# Mutations in an antibody Fv against a Halieaceae Cro/Cl family transcriptional regulator

Target sequence: MSVDEVIRYFGNNASAAARALNTTPHNIYRWRREGQVPRGRQYELHLKTRGELQADGFDPDADYLAIGRTLAQ

Starting Fv (H: heavy and L: light, each numbered sequentially; target residues carry no prefix): VH: QVKLVQSGAEVKKPGASVKVSCKASGYTFTRHWVAWVRQAPGQGLEWIGEILAILDMTNYAQKFQGRATMTADTSTSTVYMELSSLRSEDTAVYYCARAGDGLLGDEVWGQGTTVTVSS VL: DIQMTQSPSSLSASVGDRVTITCQASQDISDNLNWYQQKPGKAPKLLIYYADDLLSGVPSRFSGSGSGTDYTFTISSLQPEDIATYYCQQDYSPTLTFGGGTKVEIK

The two are predicted to dock like this:
């Protein structure tokens, strides 16, 4: 998922997206500038949205281990 | 067409609770924060809190922590706001609202629910 | 919670006048500041988001400016239909807050 996809998913509002991710609007703008939603956040959103937002290059065999580590933190 | 339809007016005594409903239609309501805002007669707008159903998240203004409780029923596309330990200063019009997007101005407000608290 | 101090609480101006309303946040909100218009008996309406971005369909006589803790809302030429109460509102924090409002009247 791109940062712009996340913003659109939560109503085209960067502040609304920041609240949904329990982060700040500053971090949303930083991710947009850097070109990526952090991988842990991508997996979190993939699970919580039941795949409506998808982690980039999601591989069920490899990425379930990464998802397990993210949820444990 | 995007709509938020609220439950009807309530009259309550001090110490009681009130539960206001907000039924969403015309959009995927679970993806949007639904806020509750109140306005006492002749007074300004006061943000109570918001709920995001898809992530099971709520935020409450400090003033309403412990008194306000928001829930969502995804099967009926309905959000609820319950306010406990009512006082006369809780007399207000209570609005639910979905924030608009910055590109299309799709902000949506419910019609308001008048809650009157009197002894 | 971030406190929003809005000034003035009311004002009276003539049609065609420039109207200025200010809003001060208790901390830096990094332009996460919205302006709402509320006409009597109606729900509020968003006019400006992210300090200075007008929503589609909002007349160009409305503008926003500012940064950090200090923000300004301007009506360049007041019209009769602009009689309303105006509110700033921050959405930087998870706990959103409104300013106290500014009632604008025609004298």
């Amino acid at each position: 998922m791109s940062v712009d996809e996340v913003i659109r998913y939560f109503g085209n509002n960067a502040s609304a997206a920041a609240r949904a991710l329990n982060t700040t609007p500053h971090n949303i703008y930083r991710w947009r500038r850097e070109g990526q939603v952090p991988r842990g956040r991508q997996y979190e959103l993939h699970l919580k949205t039941r795949g409506e937002l998808q982690a980039d290059g999601f591989d069920p065999d490899a990425d379930y281990l990464a998802i397990g580590r993210t949820l444990a933190q | 067409q995007v709509k938020l339809v609220q439950s009807g007016a309530e009259v309550k005594k001090p110490g009681a609770s009130v539960k206001v409903s907000c039924k969403a239609s015309g959009y995927t309501f679970t993806r949007h924060w639904v806020a509750w805002v109140r306005q006492a007669p002749g007074q300004g707008l006061e943000w109570i809190g918001e709920i995001l159903a898809i992530l099971d998240m709520t935020n409450y203004a400090q003033k309403f922590q412990g008194r306000a409780t928001m829930t969502a029923d995804t099967s009926t596309s309905t959000v609820y706001m319950e306010l406990s330990s009512l006082r006369s200063e809780d007399t207000a019009v209570y609005y639910c609202a979905r924030a608009g997007d910055g590109l299309l101005g799709d902000e949506v407000w419910g019609q308001g629910t008048t809650v009157t608290v009197s002894s | 919670d971030i406190q929003m101090t809005q000034s003035p609480s009311s004002l009276s101006a003539s049609v065609g006048d420039r109207v200025t309303i200010t809003c001060q946040a208790s901390q830096d909100i990094s332009d996460n500041l919205n302006w709402y218009q509320q006409k009597p008996g109606k729900a509020p309406k968003l006019l400006i988001y992210y300090a200075d971005d007008l929503l589609s369909g909002v007349p160009s006589r409305f503008s926003g400016s500012g940064s950090g803790t200090d923000y300004t809302f301007t009506i360049s030429s007041l019209q009769p239909e602009d009689i309303a109460t105006y509110y700033c509102q921050q959405d930087y924090s998870p706990t959103l807050t409104f300013g106290g409002g500014t009632k604008v009247e025609i004298k």

All structures and binding effects were computed, not measured.

## Step 1: H:R31S

Predicted binding after H:R31S was reduced. The mutation removed a long, positive side chain from CDR-H1. Neither design could be placed reliably on the target, so no contact explained the loss, and the starting design remained the incumbent.

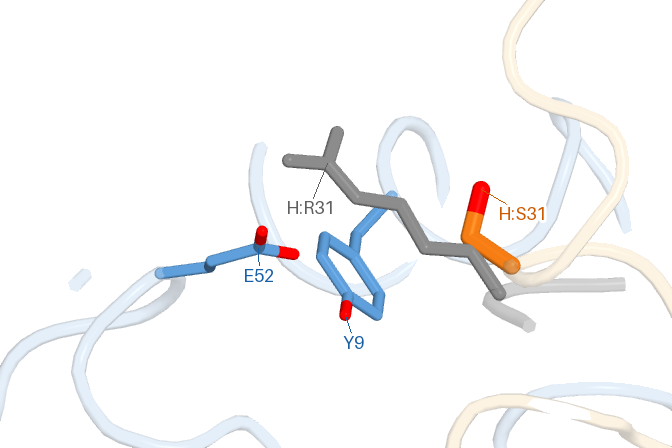
H:R31S near target Y9 and E52, with the old side chain in gray, the new one in orange and target residues in blue. In every panel, a dashed line is a polar contact in that particular model; the text follows the consensus of the predictions, so the two can differ.

## Step 2: H:L103V

Modelled binding by the H:L103V variant resembled that of the incumbent. Shortening this hydrophobic CDR-H3 side chain left the binding mode unresolved, and the mutation was not kept.

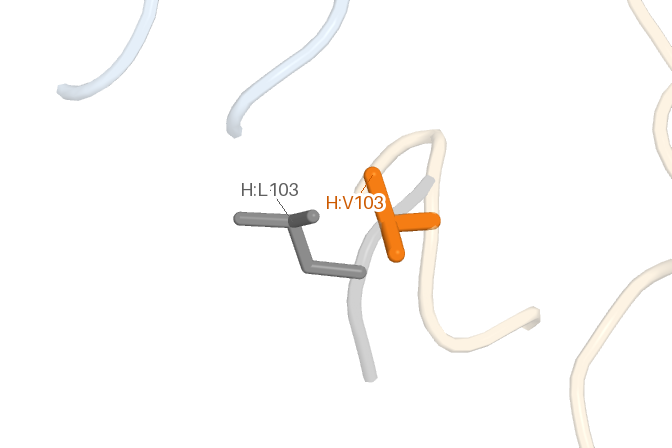
H:L103V, with no target residue near enough to be drawn.

## Step 3: H:N59K, L:D91Q and L:Y92F

Applied to the incumbent, H:N59K, L:D91Q and L:Y92F were predicted to be binding-neutral. The variant did adopt a defined pose. In CDR-H2, H:K59 lay against R19 and hydrogen-bonded to its backbone and to N22. In CDR-L3, L:Q91 hydrogen-bonded to S15 and L:F92 rested on T24. These contacts brought no clear advantage, and the starting design stayed.

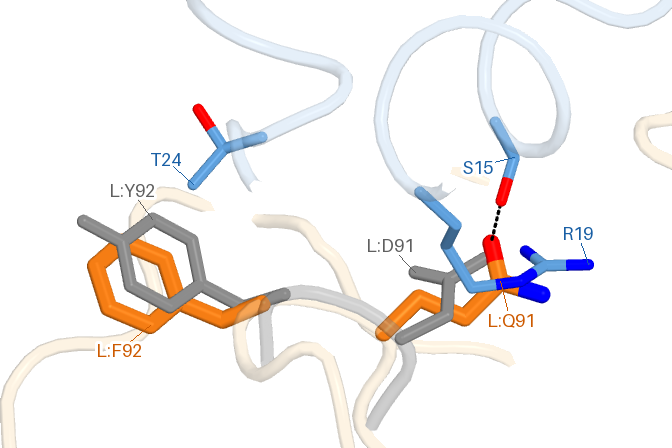
L:D91Q and L:Y92F with target S15, R19 and T24, the old binder superposed on the new pose.

## Step 4: H:G102V

Predicted binding after H:G102V was greatly improved. Where the incumbent had no settled pose, CDR-H3 now met a target loop, with H:V102 forming a backbone-to-backbone hydrogen bond to G11 and packing against N12. Branched valine allows fewer backbone conformations than glycine, so it may have steadied CDR-H3 while adding contact surface. This variant became the incumbent.

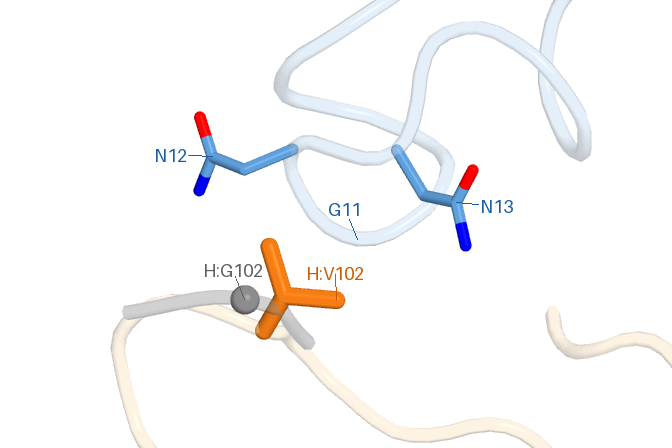
H:G102V with target G11, N12 and N13, the old binder superposed on the new pose.

## Step 5: H:I54V

Modelled binding by the H:I54V variant matched that of the incumbent. Both residues packed against helical T49 from CDR-H2, suggesting that the extra carbon of isoleucine added little. The incumbent was retained.

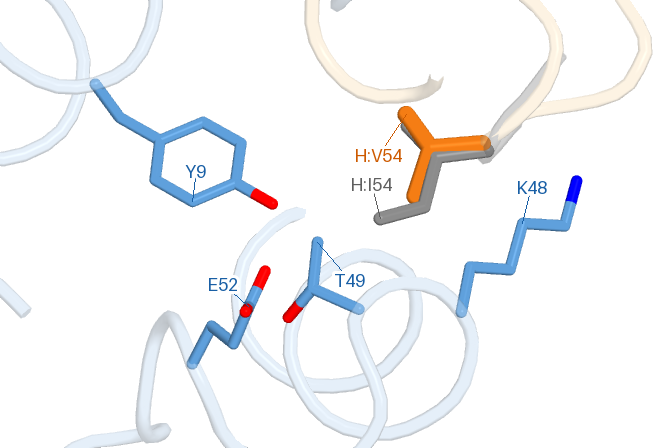
H:I54V with target Y9, K48, T49 and E52.

## Step 6: H:W33F

Applied to the incumbent, H:W33F was predicted to disfavor binding strongly. In CDR-H1, H:W33 had covered helical A16, R19 and A20 and hydrogen-bonded to the A16 backbone. Phenylalanine preserved the packing but lacks the indole NH needed for that bond.

The bond between H:V102 and G11 also disappeared, and new contacts of H:L55 with F10 and L:Y92 with T24 did not compensate. The indole therefore appeared to help position the interface, and tryptophan was kept.

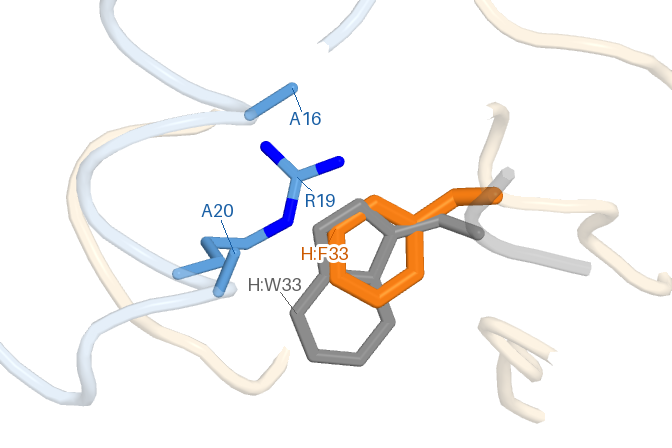
H:W33F with target A16, R19 and A20.

## Step 7: H:G100N, H:L103I and L:D91R

Predicted binding after H:G100N, H:L103I and L:D91R was sharply reduced. In the incumbent, H:G100 had grazed G11, H:L103 had packed on N12, and L:D91 had contacted S15 and bonded to it through its own backbone. The variant lacked a reliable pose. Placing arginine near the positive R19 may have been unfavorable, but the mutations were not separated, and all were discarded.

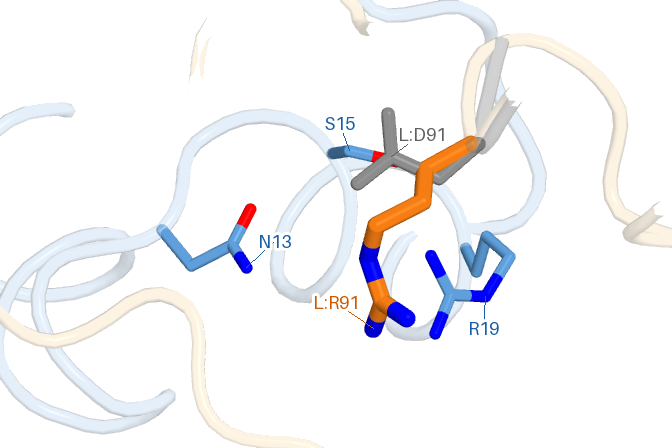
L:D91R with target N13, S15 and R19, the variant superposed on the earlier pose.

## Step 8: H:L52W, L:D91F and L:S93Y

Modelled binding by the H:L52W, L:D91F and L:S93Y variant fell far below that of the incumbent. H:L52 in CDR-H2 had fitted against F10 and A20, L:D91 had engaged S15, and L:S93 in CDR-L3 had brushed R19. With bulky aromatics at these positions, no dependable pose emerged, possibly because of crowding. The incumbent stayed.

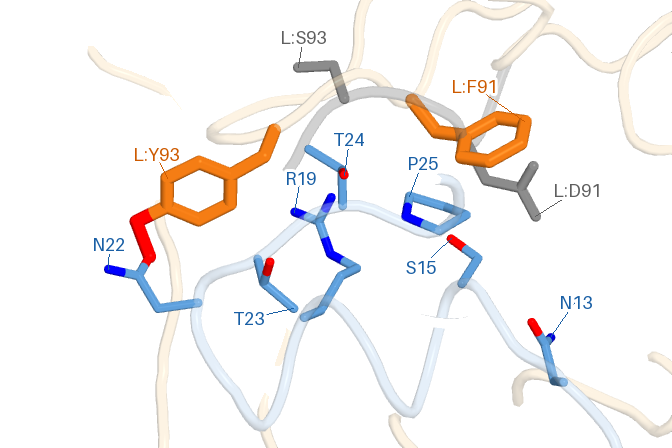
L:D91F and L:S93Y with target N13, S15, R19 and N22 through P25.

## Step 9: H:G100L, H:L103V and L:T95P

Applied to the incumbent, H:G100L, H:L103V and L:T95P were predicted to favor binding. H:L100 formed a backbone hydrogen bond to N13, where glycine had only skimmed G11. H:V103 maintained the packing on N12, and position 95 in CDR-L3 made no lasting target contact as either residue.

Elsewhere, H:I54 moved from T49 to Y9, H:L55 exchanged L45 for F10, H:H32 reached G11, and H:V102 lost its bond to G11. Replacing glycine and introducing proline may have restrained the loops, although no mutation could be credited alone. All three were carried forward.

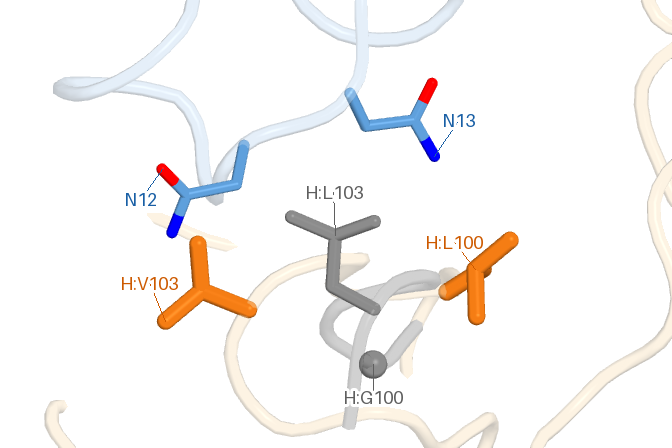
H:G100L and H:L103V with target N12 and N13, the old binder superposed on the new pose.

## Step 10: H:I54Y, L:D91I and L:Y92D

Predicted binding after H:I54Y, L:D91I and L:Y92D was reduced. H:Y54 left Y9 to contact and hydrogen-bond with E52, while H:R31 lost its salt bridge to E52. L:I91 kept the S15 contacts, but L:D92 only skirted T24 and P25, which tyrosine had covered. H:L52 and H:L55 also withdrew from A20.

These losses seemingly outweighed new contacts with K48 and the backbones of Y9 and A14. The variant was dropped.

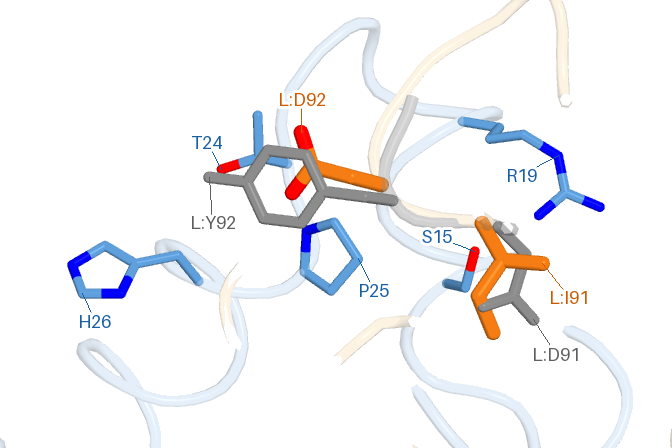
L:D91I and L:Y92D with target S15, R19, T24, P25 and H26.

## Step 11: H:L100G, H:D101N and H:V103E

Modelled binding by the H:L100G, H:D101N and H:V103E variant trailed that of the incumbent. Restoring glycine removed the backbone bond to N13. H:N101 kept the hydrogen bond to N12 and the contact with G11 but no longer packed on N12, whereas H:E103 still did. H:V102 lost the backbone bond it had by then formed with N12. The pattern was consistent with a looser CDR-H3, and the incumbent was retained.

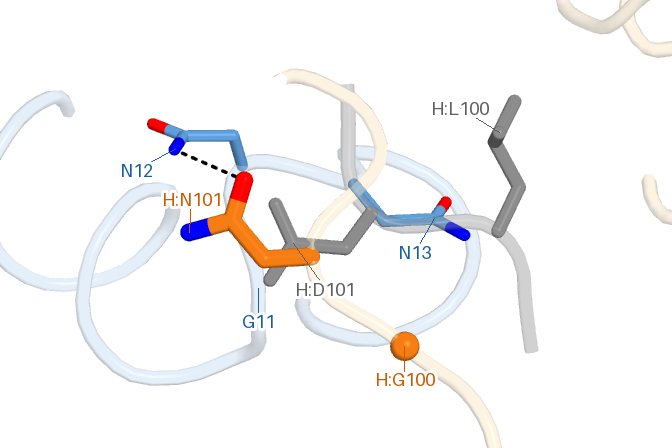
H:D101N and H:L100G with target G11, N12 and N13.

## Step 12: H:R31K, H:H32N, H:L55Y and H:D101N

Applied to the incumbent, H:R31K, H:H32N, H:L55Y and H:D101N were predicted to disfavor binding markedly. The original residues spanned all the heavy-chain CDRs: H:R31 contacted Y9 and E52, H:H32 met G11, H:L55 lay against F10, A20 and K48, and H:D101 engaged G11 and N12. The variant could not be positioned with confidence, so the cause was not identified. None of the mutations was kept.

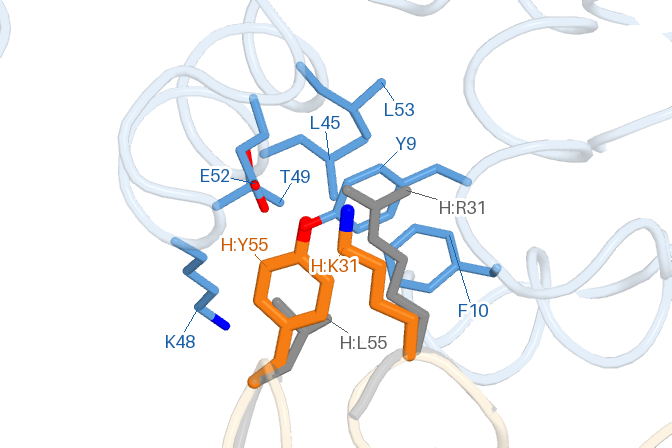
H:L55Y and H:R31K with target residues including Y9, F10, K48 and E52, the variant superposed on the earlier pose.

## Step 13: H:E50L, H:I54T, L:Y92A and L:L96V

Predicted binding after H:E50L, H:I54T, L:Y92A and L:L96V was greatly reduced. H:E50 in CDR-H2 had formed a salt bridge with R19, against which L:L96 in CDR-L3 also packed. H:I54 had contacted Y9, and L:Y92 had covered T24 and P25. The variant had no well-defined pose, plausibly because R19 lost its countercharge while nonpolar surface was also removed. The incumbent stayed.

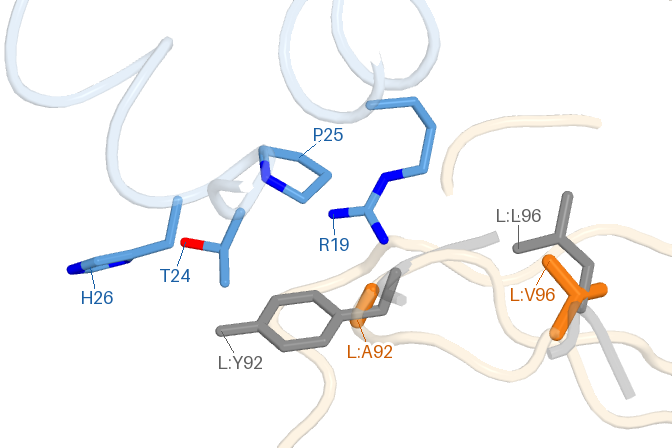
L:Y92A and L:L96V with target R19, T24, P25 and H26.

## Step 14: H:R31K, L:N32K and L:Y92Q

Modelled binding by the H:R31K, L:N32K and L:Y92Q variant lagged far behind that of the incumbent. H:K31 preserved the Y9 contact and E52 salt bridge, and L:K32 in CDR-L1 still met P25. L:Q92 kept P25 but lost T24, and L:D91 stopped packing on S15. These modest changes did not fully explain so large a drop. The variant was rejected.

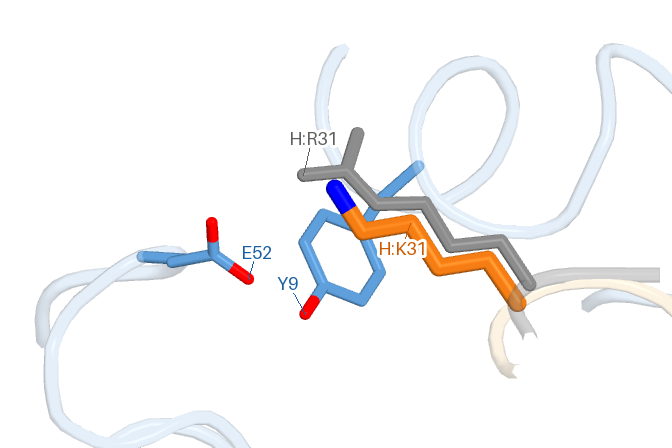
H:R31K with target Y9 and E52.

## Step 15: H:H32Y, H:W33F, H:L100D and H:V103I

Applied to the incumbent, H:H32Y, H:W33F, H:L100D and H:V103I were predicted to disfavor binding strongly. H:Y32, H:D100 and H:I103 preserved the contacts with G11, N13 and N12, respectively. H:F33 again lacked the bond to A16 and now also lost A20. H:V102 lost its bond to N12, H:I54 slid from Y9 to T49, and H:L55 regained L45. Given step 6, H:W33F was the likeliest cause, and the incumbent was retained.

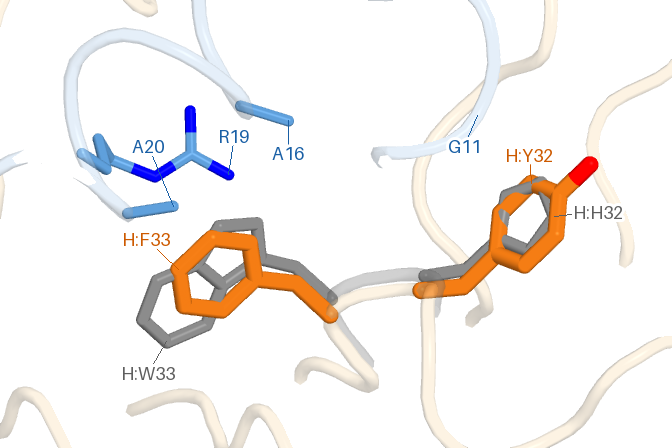
H:W33F and H:H32Y with target G11, A16, R19 and A20.

## Step 16: H:H32Y, H:I54V, H:L55F and H:M57Q

Predicted binding after H:H32Y, H:I54V, H:L55F and H:M57Q was improved. H:Y32 and H:V54 maintained the contacts with G11 and Y9. In CDR-H2, the broader H:F55 reached T49 in addition to F10, A20 and K48. H:Q57 still packed on A20, and it added hydrogen bonds to N22 and the R19 backbone, which suit an amide far better than methionine. The new contacts pointed to positions 55 and 57, though neither was tested alone. All four mutations were carried forward.

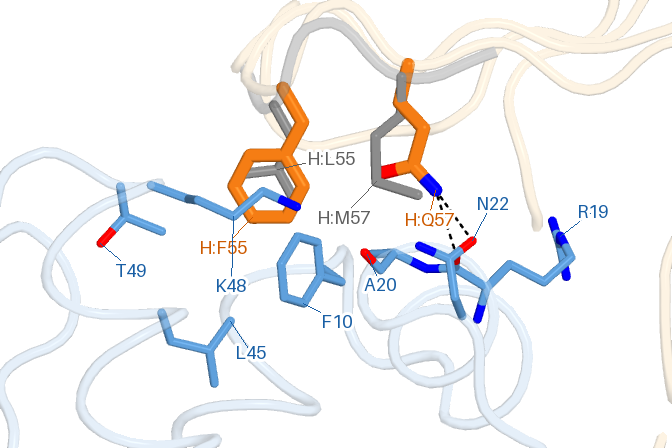
H:L55F and H:M57Q with target F10, R19, A20, N22, L45, K48 and T49.

## Step 17: H:V54I

Modelled binding by the H:V54I variant resembled that of the incumbent. Valine had packed against Y9, whereas isoleucine made only glancing contact with Y9, F10 and K48. As in step 5, the position tolerated either residue, and valine was kept.

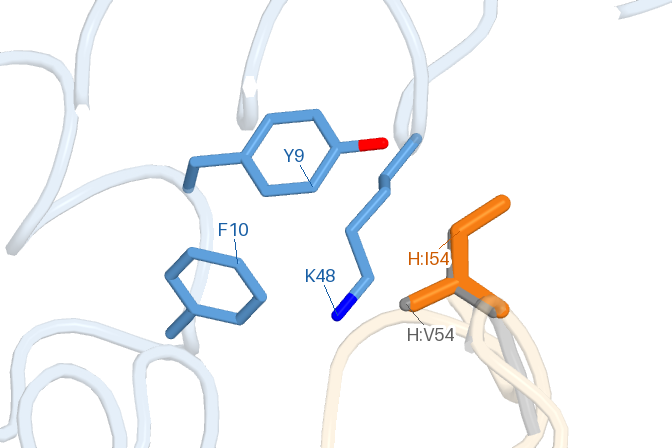
H:V54I with target Y9, F10 and K48.

## Step 18: H:R31S, H:F55I and H:L100M

Applied to the incumbent, H:R31S, H:F55I and H:L100M were predicted to disfavor binding. Short, neutral H:S31 could not form the E52 salt bridge and only grazed Y9. H:I55 kept A20 and K48 but lost F10 and T49, and H:Q57 no longer packed on A20. H:M100 preserved the backbone bond to N13. The smaller residues at 31 and 55 probably accounted for the decline, and the incumbent stayed.

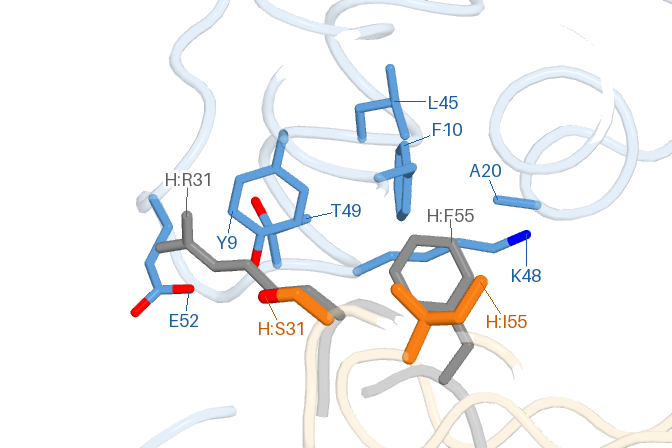
H:F55I and H:R31S with target Y9, F10, A20, L45, K48, T49 and E52.

## Final design and target preferences

The best design was the step 16 variant, which had a confidently modelled interface and was predicted to bind far better than the starting Fv. It carried H:H32Y, H:I54V, H:L55F, H:M57Q, H:G100L, H:G102V, H:L103V and L:T95P.

Final sequence: VH: QVKLVQSGAEVKKPGASVKVSCKASGYTFTRYWVAWVRQAPGQGLEWIGEILAVFDQTNYAQKFQGRATMTADTSTSTVYMELSSLRSEDTAVYYCARALDVVLGDEVWGQGTTVTVSS VL: DIQMTQSPSSLSASVGDRVTITCQASQDISDNLNWYQQKPGKAPKLLIYYADDLLSGVPSRFSGSGSGTDYTFTISSLQPEDIATYYCQQDYSPPLTFGGGTKVEIK

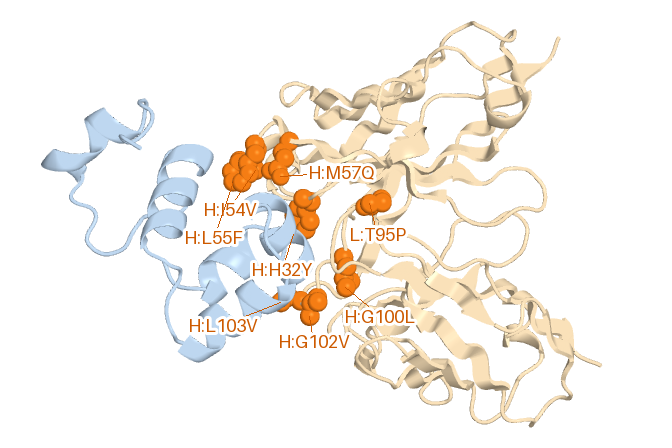
The final complex, with the target in pale blue, the binder in pale orange and side chains that differ from the start as orange spheres.

The predictions favored a binder that enclosed the helix bearing A16, R19 and A20. Tryptophan at H:33 supplied both packing and a hydrogen-bond donor. R19 was met by acidic H:E50, amide H:Q57 and nonpolar L:P94 and L:L96. The neighboring surface around F10 and A20 suited leucine at H:52 and phenylalanine at H:55, while Y9 accepted a small branched residue at H:54 and E52 paired with arginine at H:31.

Along the G11–N13 loop, the models favored valine at H:102 and, less directly, a non-glycine residue at H:100, both bonding through the backbone, with H:D101 hydrogen-bonded to N12. On the light chain, L:D91 met S15 and aromatic L:Y92 covered T24 and P25.

The clearest features to avoid were phenylalanine at H:33, glycine at H:102 and serine at H:31. On the weaker evidence of combined mutations, the predictions also disfavored removing the H:E50 charge, shrinking H:F55 or L:Y92, and introducing several bulky aromatics at H:52, L:91 and L:93.